The target is a stress-induced protein from Bacillaceae.

Target sequence: MDKLVSLQSKIEHYQQMELEFLRQNDDKKLRSVQKEIEKMKNELIDIQKTFEKQTEEVIKMYQIEMYDSSQPF

Starting minibinder: PSKKELLEFLKEFAEDLLKILETNPTEVTLEIAGQAAAAVSVLAKALAEDEEVKELIEEIEEIVEEIEELVEDSEEYKKSYEKWSKKFEKFLKS

This is the structural model for those sequences.
């Protein structure tokens, strides 16, 4: 499942709804949609943090392998 | 997870990112693109002599090249790439 793709697509859909509610001066619906957009943007940030951790894990594995191969004992 | 399993995750992530950038790049996804390109650049250097994952690294590099062709002129992408390259290079050397 393309979690990143589906999340970005959903954000774009809600941003179109945000524009429409702004044009209509519908403050309740506007605030509700804005809360959902903020929540989904935070989910994007969480995905970014996961990617950083996975990258660092691979780097750590390389560092351990380099240390082990440099220790002839 | 194994080194190979982590790289397969990174490949899938890069593929998803390419799909997003082909249709509607945003400030956040351009930031993530710079992070991904920087990560792959650092990992390709670190794992250059690892024959077990060589082909997988090359596949990921091809995806990142496509990403860069789409976004190389973006200021958000350039700033992100420089920031994350420095961060990952420091981590590699620590």

Every structure and outcome here is a computational prediction, and none comes from an assay.

What do the binder substitutions Phe9→Asn and Phe91→Ile do? Phe9 rests on target Gln54, and Phe91 on target Glu56, Ile59 and Lys60. Predicted binding is essentially unchanged, so the starting design remains the incumbent, the best so far and the basis for the next round. Asn9 only grazes Gln54, while Ile91 loses Lys60 but keeps a backbone hydrogen bond to target Gln63. Neither ring seems essential.

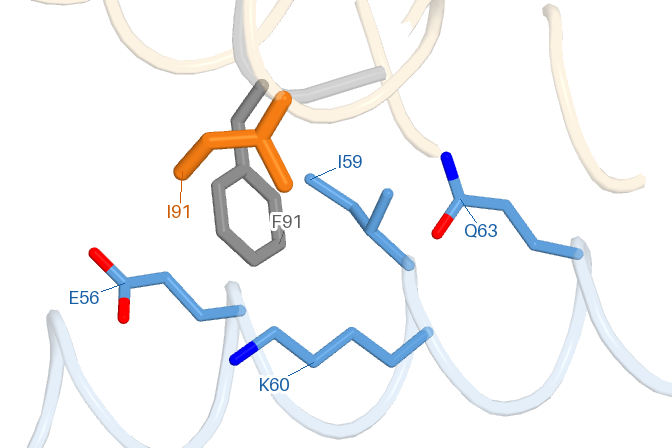
Binder Phe91→Ile, with the old side chain gray, the new one orange, and target Glu56, Ile59, Lys60 and Gln63 blue. In every panel, a dashed line is a polar contact in that particular model; only those that persist from model to model count as bonds in the text.

How does the binder's second helix take Thr29→Val and Ala39→Val? Thr29 touches target Gln8, and Ala39 sits against target Phe51 and Thr55. Predicted affinity falls. Val29 meets target Leu44 instead, Val39 loses Phe51, and hydrogen bonds rearrange elsewhere. Extra bulk at position 39 may shift the helix.

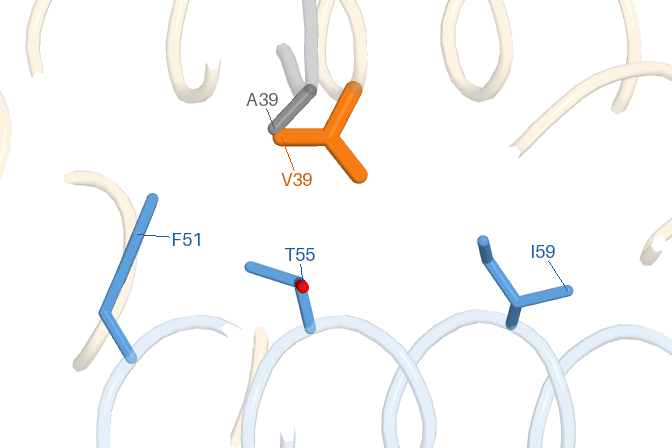
Binder Ala39→Val beside target Phe51, Thr55 and Ile59.

What follows from Phe13→Pro with Gln35→Tyr? Binder Phe13 lies against target Leu4, Ile47 and Phe51, while binder Gln35 touches Phe51 and hydrogen-bonds to target Gln48. The pair is predicted to be very harmful. No reliable bound arrangement emerges, but proline plausibly disrupts the first helix while removing a hydrophobic ring.

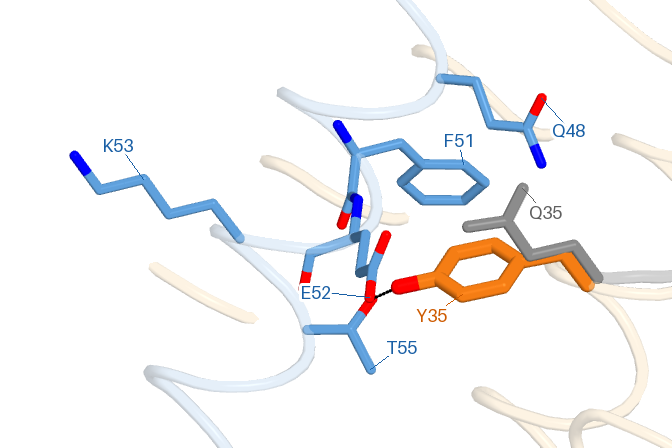
Binder Gln35→Tyr near target Gln48, Phe51, Glu52 and Thr55.

How do Lys3→Glu and Leu43→Phe fare? Binder Lys3 touches target Met61 and forms a salt bridge with Glu65, and binder Leu43 meets target Thr55 and Val58. This round is expected to reduce affinity. Phe43 keeps the same partners, but Glu3 puts a negative charge near Glu65, so repulsion is a likely contributor.

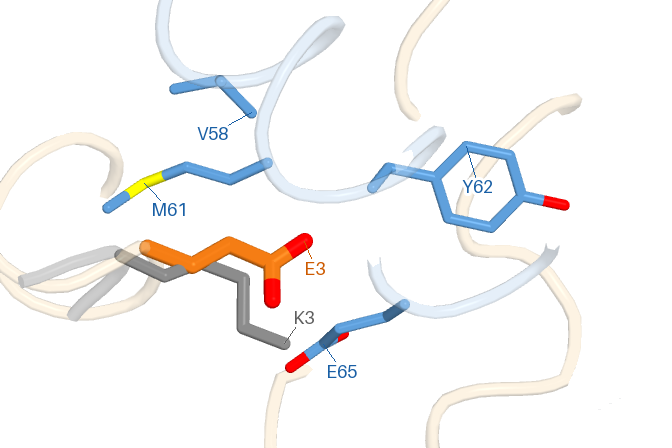
Binder Lys3→Glu with target Val58, Met61, Tyr62 and Glu65.

What about Leu6→Val and Ala46→Arg? Binder Leu6 spans target Gln54, Glu57, Val58 and Met61, while binder Ala46 touches target Tyr62. The combination is computed to be unfavorable. Val6 no longer reaches Glu57 or Met61, Arg46 scarcely meets Tyr62, and binder Leu92 loses that tyrosine too. Sparser packing at either site could be responsible.

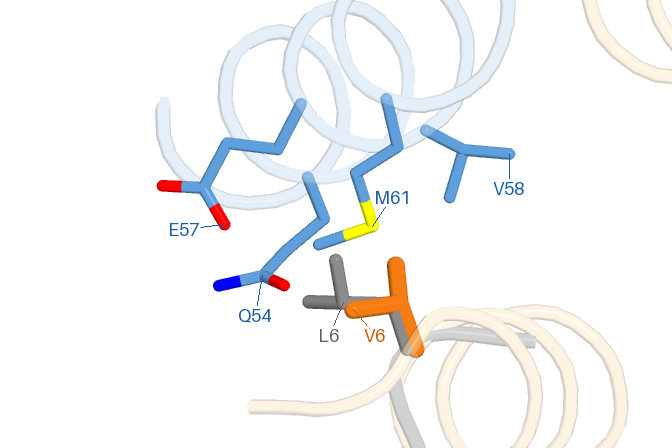
Binder Leu6→Val facing target Gln54, Glu57, Val58 and Met61.

What happens with Glu31→Lys and Ile32→Val? Of these second-helix neighbors, Glu31 brushes target Gln48 and Ile32 rests against it. Predicted binding is reduced. Both replacements meet Gln48 much as before, so local contacts offer little explanation, although binder Lys3 and Phe13 lose target Met61 and Ile47, respectively.

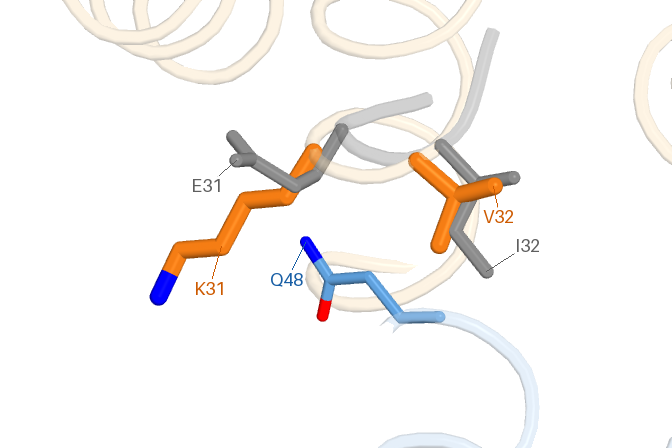
Binder Ile32→Val and Glu31→Lys beside target Gln48.

Where do Leu17→Gln and Asn24→Tyr lead? Binder Leu17 touches target Leu4, and Asn24, in the following loop, hydrogen-bonds to target Glu12. Together they are predicted to be harmful. The binder cannot be placed with confidence, so the loss of a nonpolar contact or of that hydrogen bond is only a possible cause.

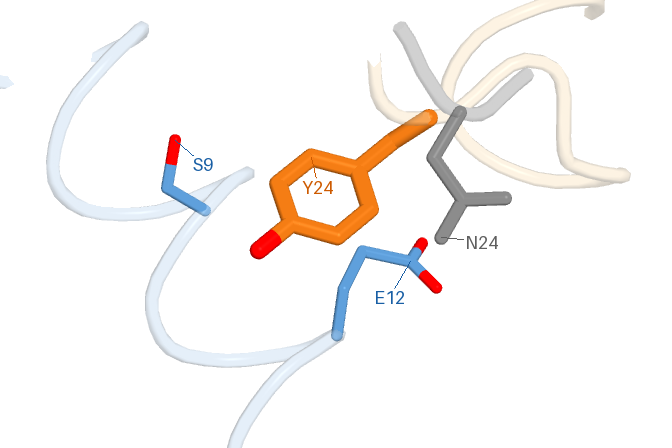
Binder Asn24→Tyr near target Ser9 and Glu12.

What is the effect of Ala36→Leu with Phe91→His? Binder Ala36 abuts target Phe51, and binder Phe91 covers target Glu56, Ile59 and Lys60. Predicted affinity drops. The modelled complex is too uncertain to show new contacts, though leucine may crowd a space that suits alanine.

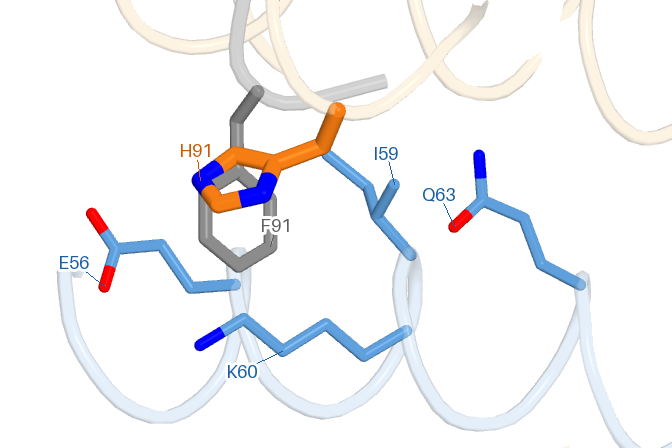
Binder Phe91→His with target Glu56, Ile59, Lys60 and Gln63.

And if Phe91→Gln comes with Ser2→Ile? Binder Ser2 skims target Met61, while Phe91 has the partners just described. This pairing is computed to be unfavorable. Ile2 settles onto Met61, and Gln91 hydrogen-bonds to the backbone of target Glu56 but loses Lys60. Binder Gln35 also stops packing against target Gln48. These mixed changes point to no clear cause.

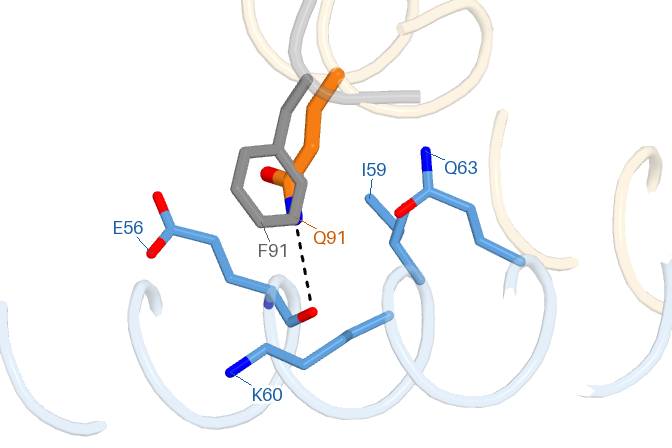
Binder Phe91→Gln beside target Glu56, Ile59, Lys60 and Gln63.

How does the binder's fourth helix respond to Lys87→Asn and Leu92→Gln? Lys87 forms a salt bridge with target Glu52, and Leu92 lies on target Ile59 and Tyr62. The substitutions are expected to reduce affinity. No dependable structure results, but removing both a charge and a hydrophobic side chain could loosen this helix's hold.

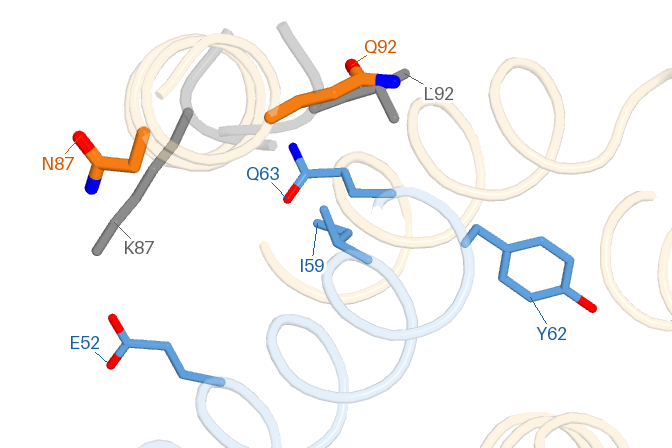
Binder Leu92→Gln and Lys87→Asn with target Glu52, Ile59, Tyr62 and Gln63.

What comes of Phe13→Tyr and Ile32→Met? Binder Phe13 contacts target Leu4, Ile47 and Phe51, and binder Ile32 contacts target Gln48. Predicted affinity rises sharply, and this design becomes the incumbent. Tyr13 keeps the ring's partners, while Met32 retains Gln48 and also reaches Leu4. Binder Phe9 gains target Thr50, though binder Gln35 loses its hydrogen bond to Gln48. Flexible methionine may fill space around Leu4, but neither substitution can be credited alone.

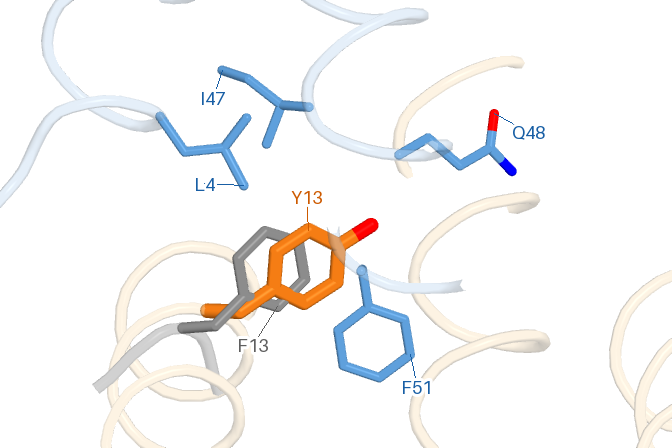
Binder Phe13→Tyr among target Leu4, Ile47, Gln48 and Phe51.

How does the new incumbent take Asp16→Trp and Gln35→His? Binder Asp16 touches target Asp2 despite their shared charge, meets Leu4 and Val5, and hydrogen-bonds to the Leu4 backbone. Binder Gln35 rests on target Gln48 and Phe51. Predicted binding is greatly reduced. The new contacts are uncertain, but tryptophan cannot accept a hydrogen bond as aspartate does and may be too large here.

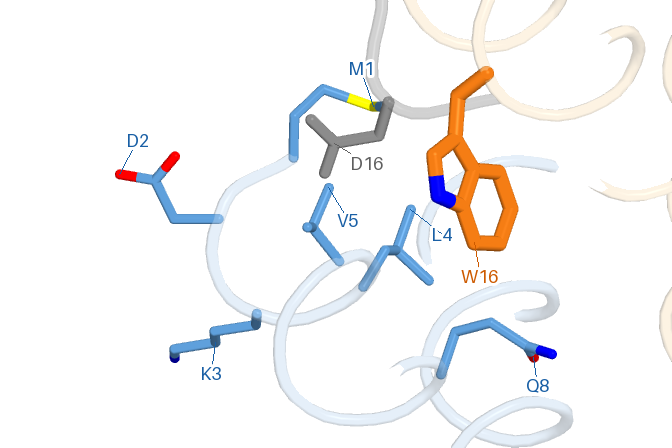
Binder Asp16→Trp near target Asp2, Leu4, Val5 and Gln8.

What do Gln35→Asn and Leu92→Val bring? Binder Gln35 reaches target Gln48 and Phe51, and binder Leu92 reaches target Ile59 and Tyr62. The round is computed to be strongly unfavorable. Asn35 loses Gln48, Val92 loses Tyr62, and binder Phe9 leaves target Thr50. Both substitutions preserve chemical character while shortening the side chain, which suggests that reach matters.

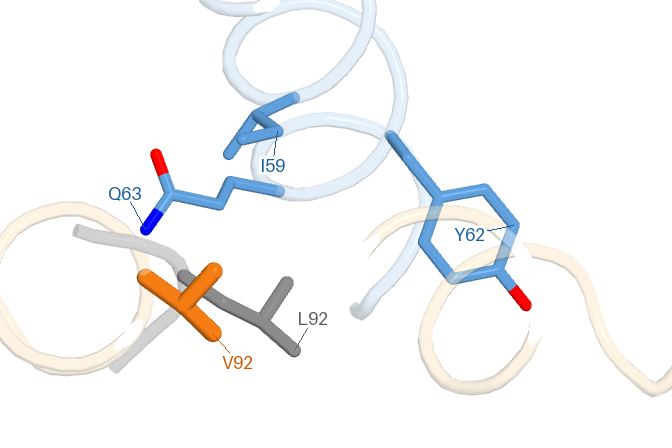
Binder Leu92→Val facing target Ile59, Tyr62 and Gln63.

What happens when Met32→Phe accompanies Leu92→Lys? Binder Met32 touches target Leu4 and Gln48, while binder Leu92 sits on target Ile59 and Tyr62. Predicted affinity falls steeply. Phe32 adds target Leu44, but Lys92 keeps only its backbone hydrogen bond to target Gln63, and binder Lys3 and Leu6 part from target Met61. Lost hydrophobic packing at position 92 probably contributes, and the rigid ring may also displace the binder.

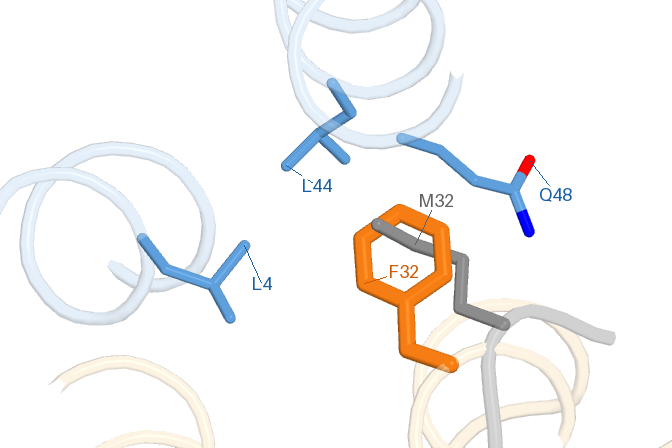
Binder Met32→Phe with target Leu4, Leu44 and Gln48.

How do Pro1→Ser and Phe91→Lys compare with the incumbent? Binder Pro1 hardly reaches target Met61, and binder Phe91 lies across target Glu56, Ile59 and Lys60. The pair is predicted to be harmless, and the incumbent stays. Ser1 makes no lasting contact, while Lys91 keeps Glu56, Ile59 and the backbone bond to target Gln63. Lysine's carbon chain may stand in for the ring.

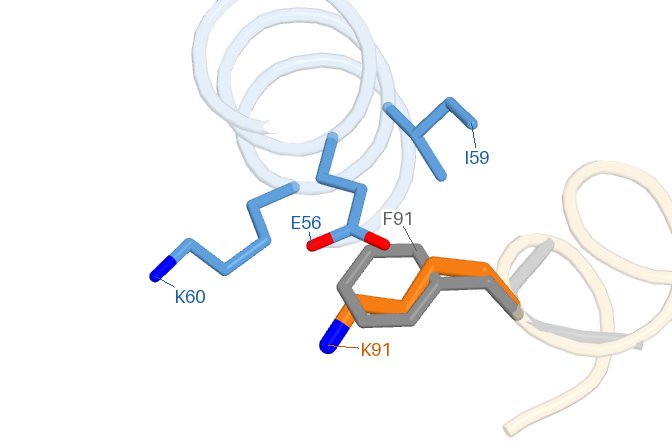
Binder Phe91→Lys beside target Glu56, Ile59 and Lys60.

What results from Lys3→Met and Leu10→Gln in the binder's first helix? Lys3 touches target Met61 and pairs with Glu65, and Leu10 meets target Phe51. They are expected to enhance affinity, and both join the incumbent. Met3 gives up the salt bridge but lies against target Val58 as well as Met61. Gln10 keeps Phe51 and adds a hydrogen bond to target Thr55. Either gain might outweigh the packing lost by binder Ala36 and Phe88.

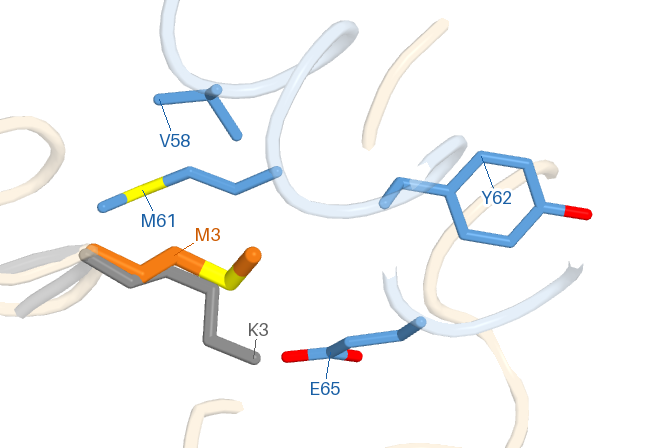
Binder Lys3→Met near target Val58, Met61, Tyr62 and Glu65.

What about Met3→Gln with Ile20→Phe? Binder Met3 covers target Val58 and Met61, and binder Ile20 meets target Leu4, Val5 and Gln8. A large loss of affinity is predicted. Gln3 keeps its partners, but Phe20 retains only Gln8. Binder Asp16 loses its bond to the Leu4 backbone, and binder Lys19 leaves Val5, suggesting that the ring pries this region apart.

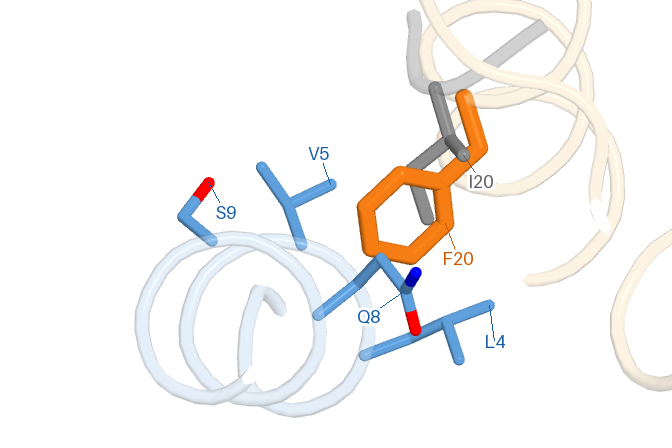
Binder Ile20→Phe facing target Leu4, Val5, Gln8 and Ser9.

How do Phe9→Glu and Trp84→Phe play out? Binder Phe9 touches target Thr50, Phe51 and Gln54, and binder Trp84 touches target Glu52. Predicted binding stays about level, leaving the incumbent in place. Glu9 trades packing for a hydrogen bond to Gln54. Phe84 keeps Glu52, which gains a salt bridge with binder Lys87, while binder Asp16 loses its bond to target Leu4. Gains and losses may cancel.

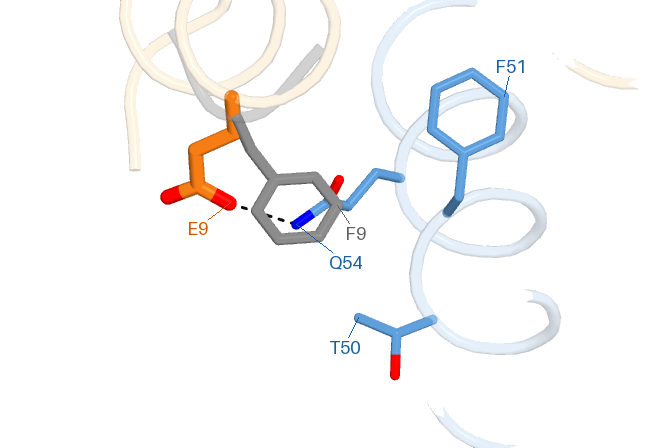
Binder Phe9→Glu beside target Thr50, Phe51 and Gln54.

The best design carries Lys3→Met, Leu10→Gln, Phe13→Tyr and Ile32→Met. Its interface is modelled with confidence, and its predicted binding is greatly improved over the start.

Final minibinder: PSMKELLEFQKEYAEDLLKILETNPTEVTLEMAGQAAAAVSVLAKALAEDEEVKELIEEIEEIVEEIEELVEDSEEYKKSYEKWSKKFEKFLKS

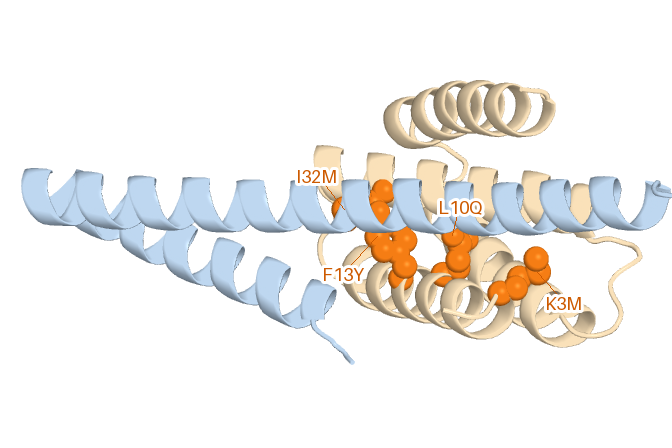
The final complex, with the target pale blue, the binder pale orange and the substituted side chains as orange spheres.

The predictions favor a binder that covers the target's hydrophobic surface from Leu4, Ile47 and Phe51 to Val58, Ile59, Met61 and Tyr62. Because substitutions come in pairs, preferences at single positions are inferences. Around target Leu4, the favored binder residues are aromatic Tyr13 with flexible Met32, aliphatic Leu17 and Ile20, and hydrogen-bonding Asp16. Near target Phe51, the binder does best with small residues at 36 and 39 and glutamines at 10 and 35, which can both pack and hydrogen-bond. Toward target Met61 and Tyr62, the predictions favor nonpolar side chains with enough reach, as in binder Met3, Leu6 and Leu92.

Binder positions 9, 84 and 91 appear to tolerate some variety. The predictions argue against proline at 13, a negative charge at 3, bulky rings at 16, 20, 32 or 35, shorter side chains at 6, 35 or 92, and polar ones at 92.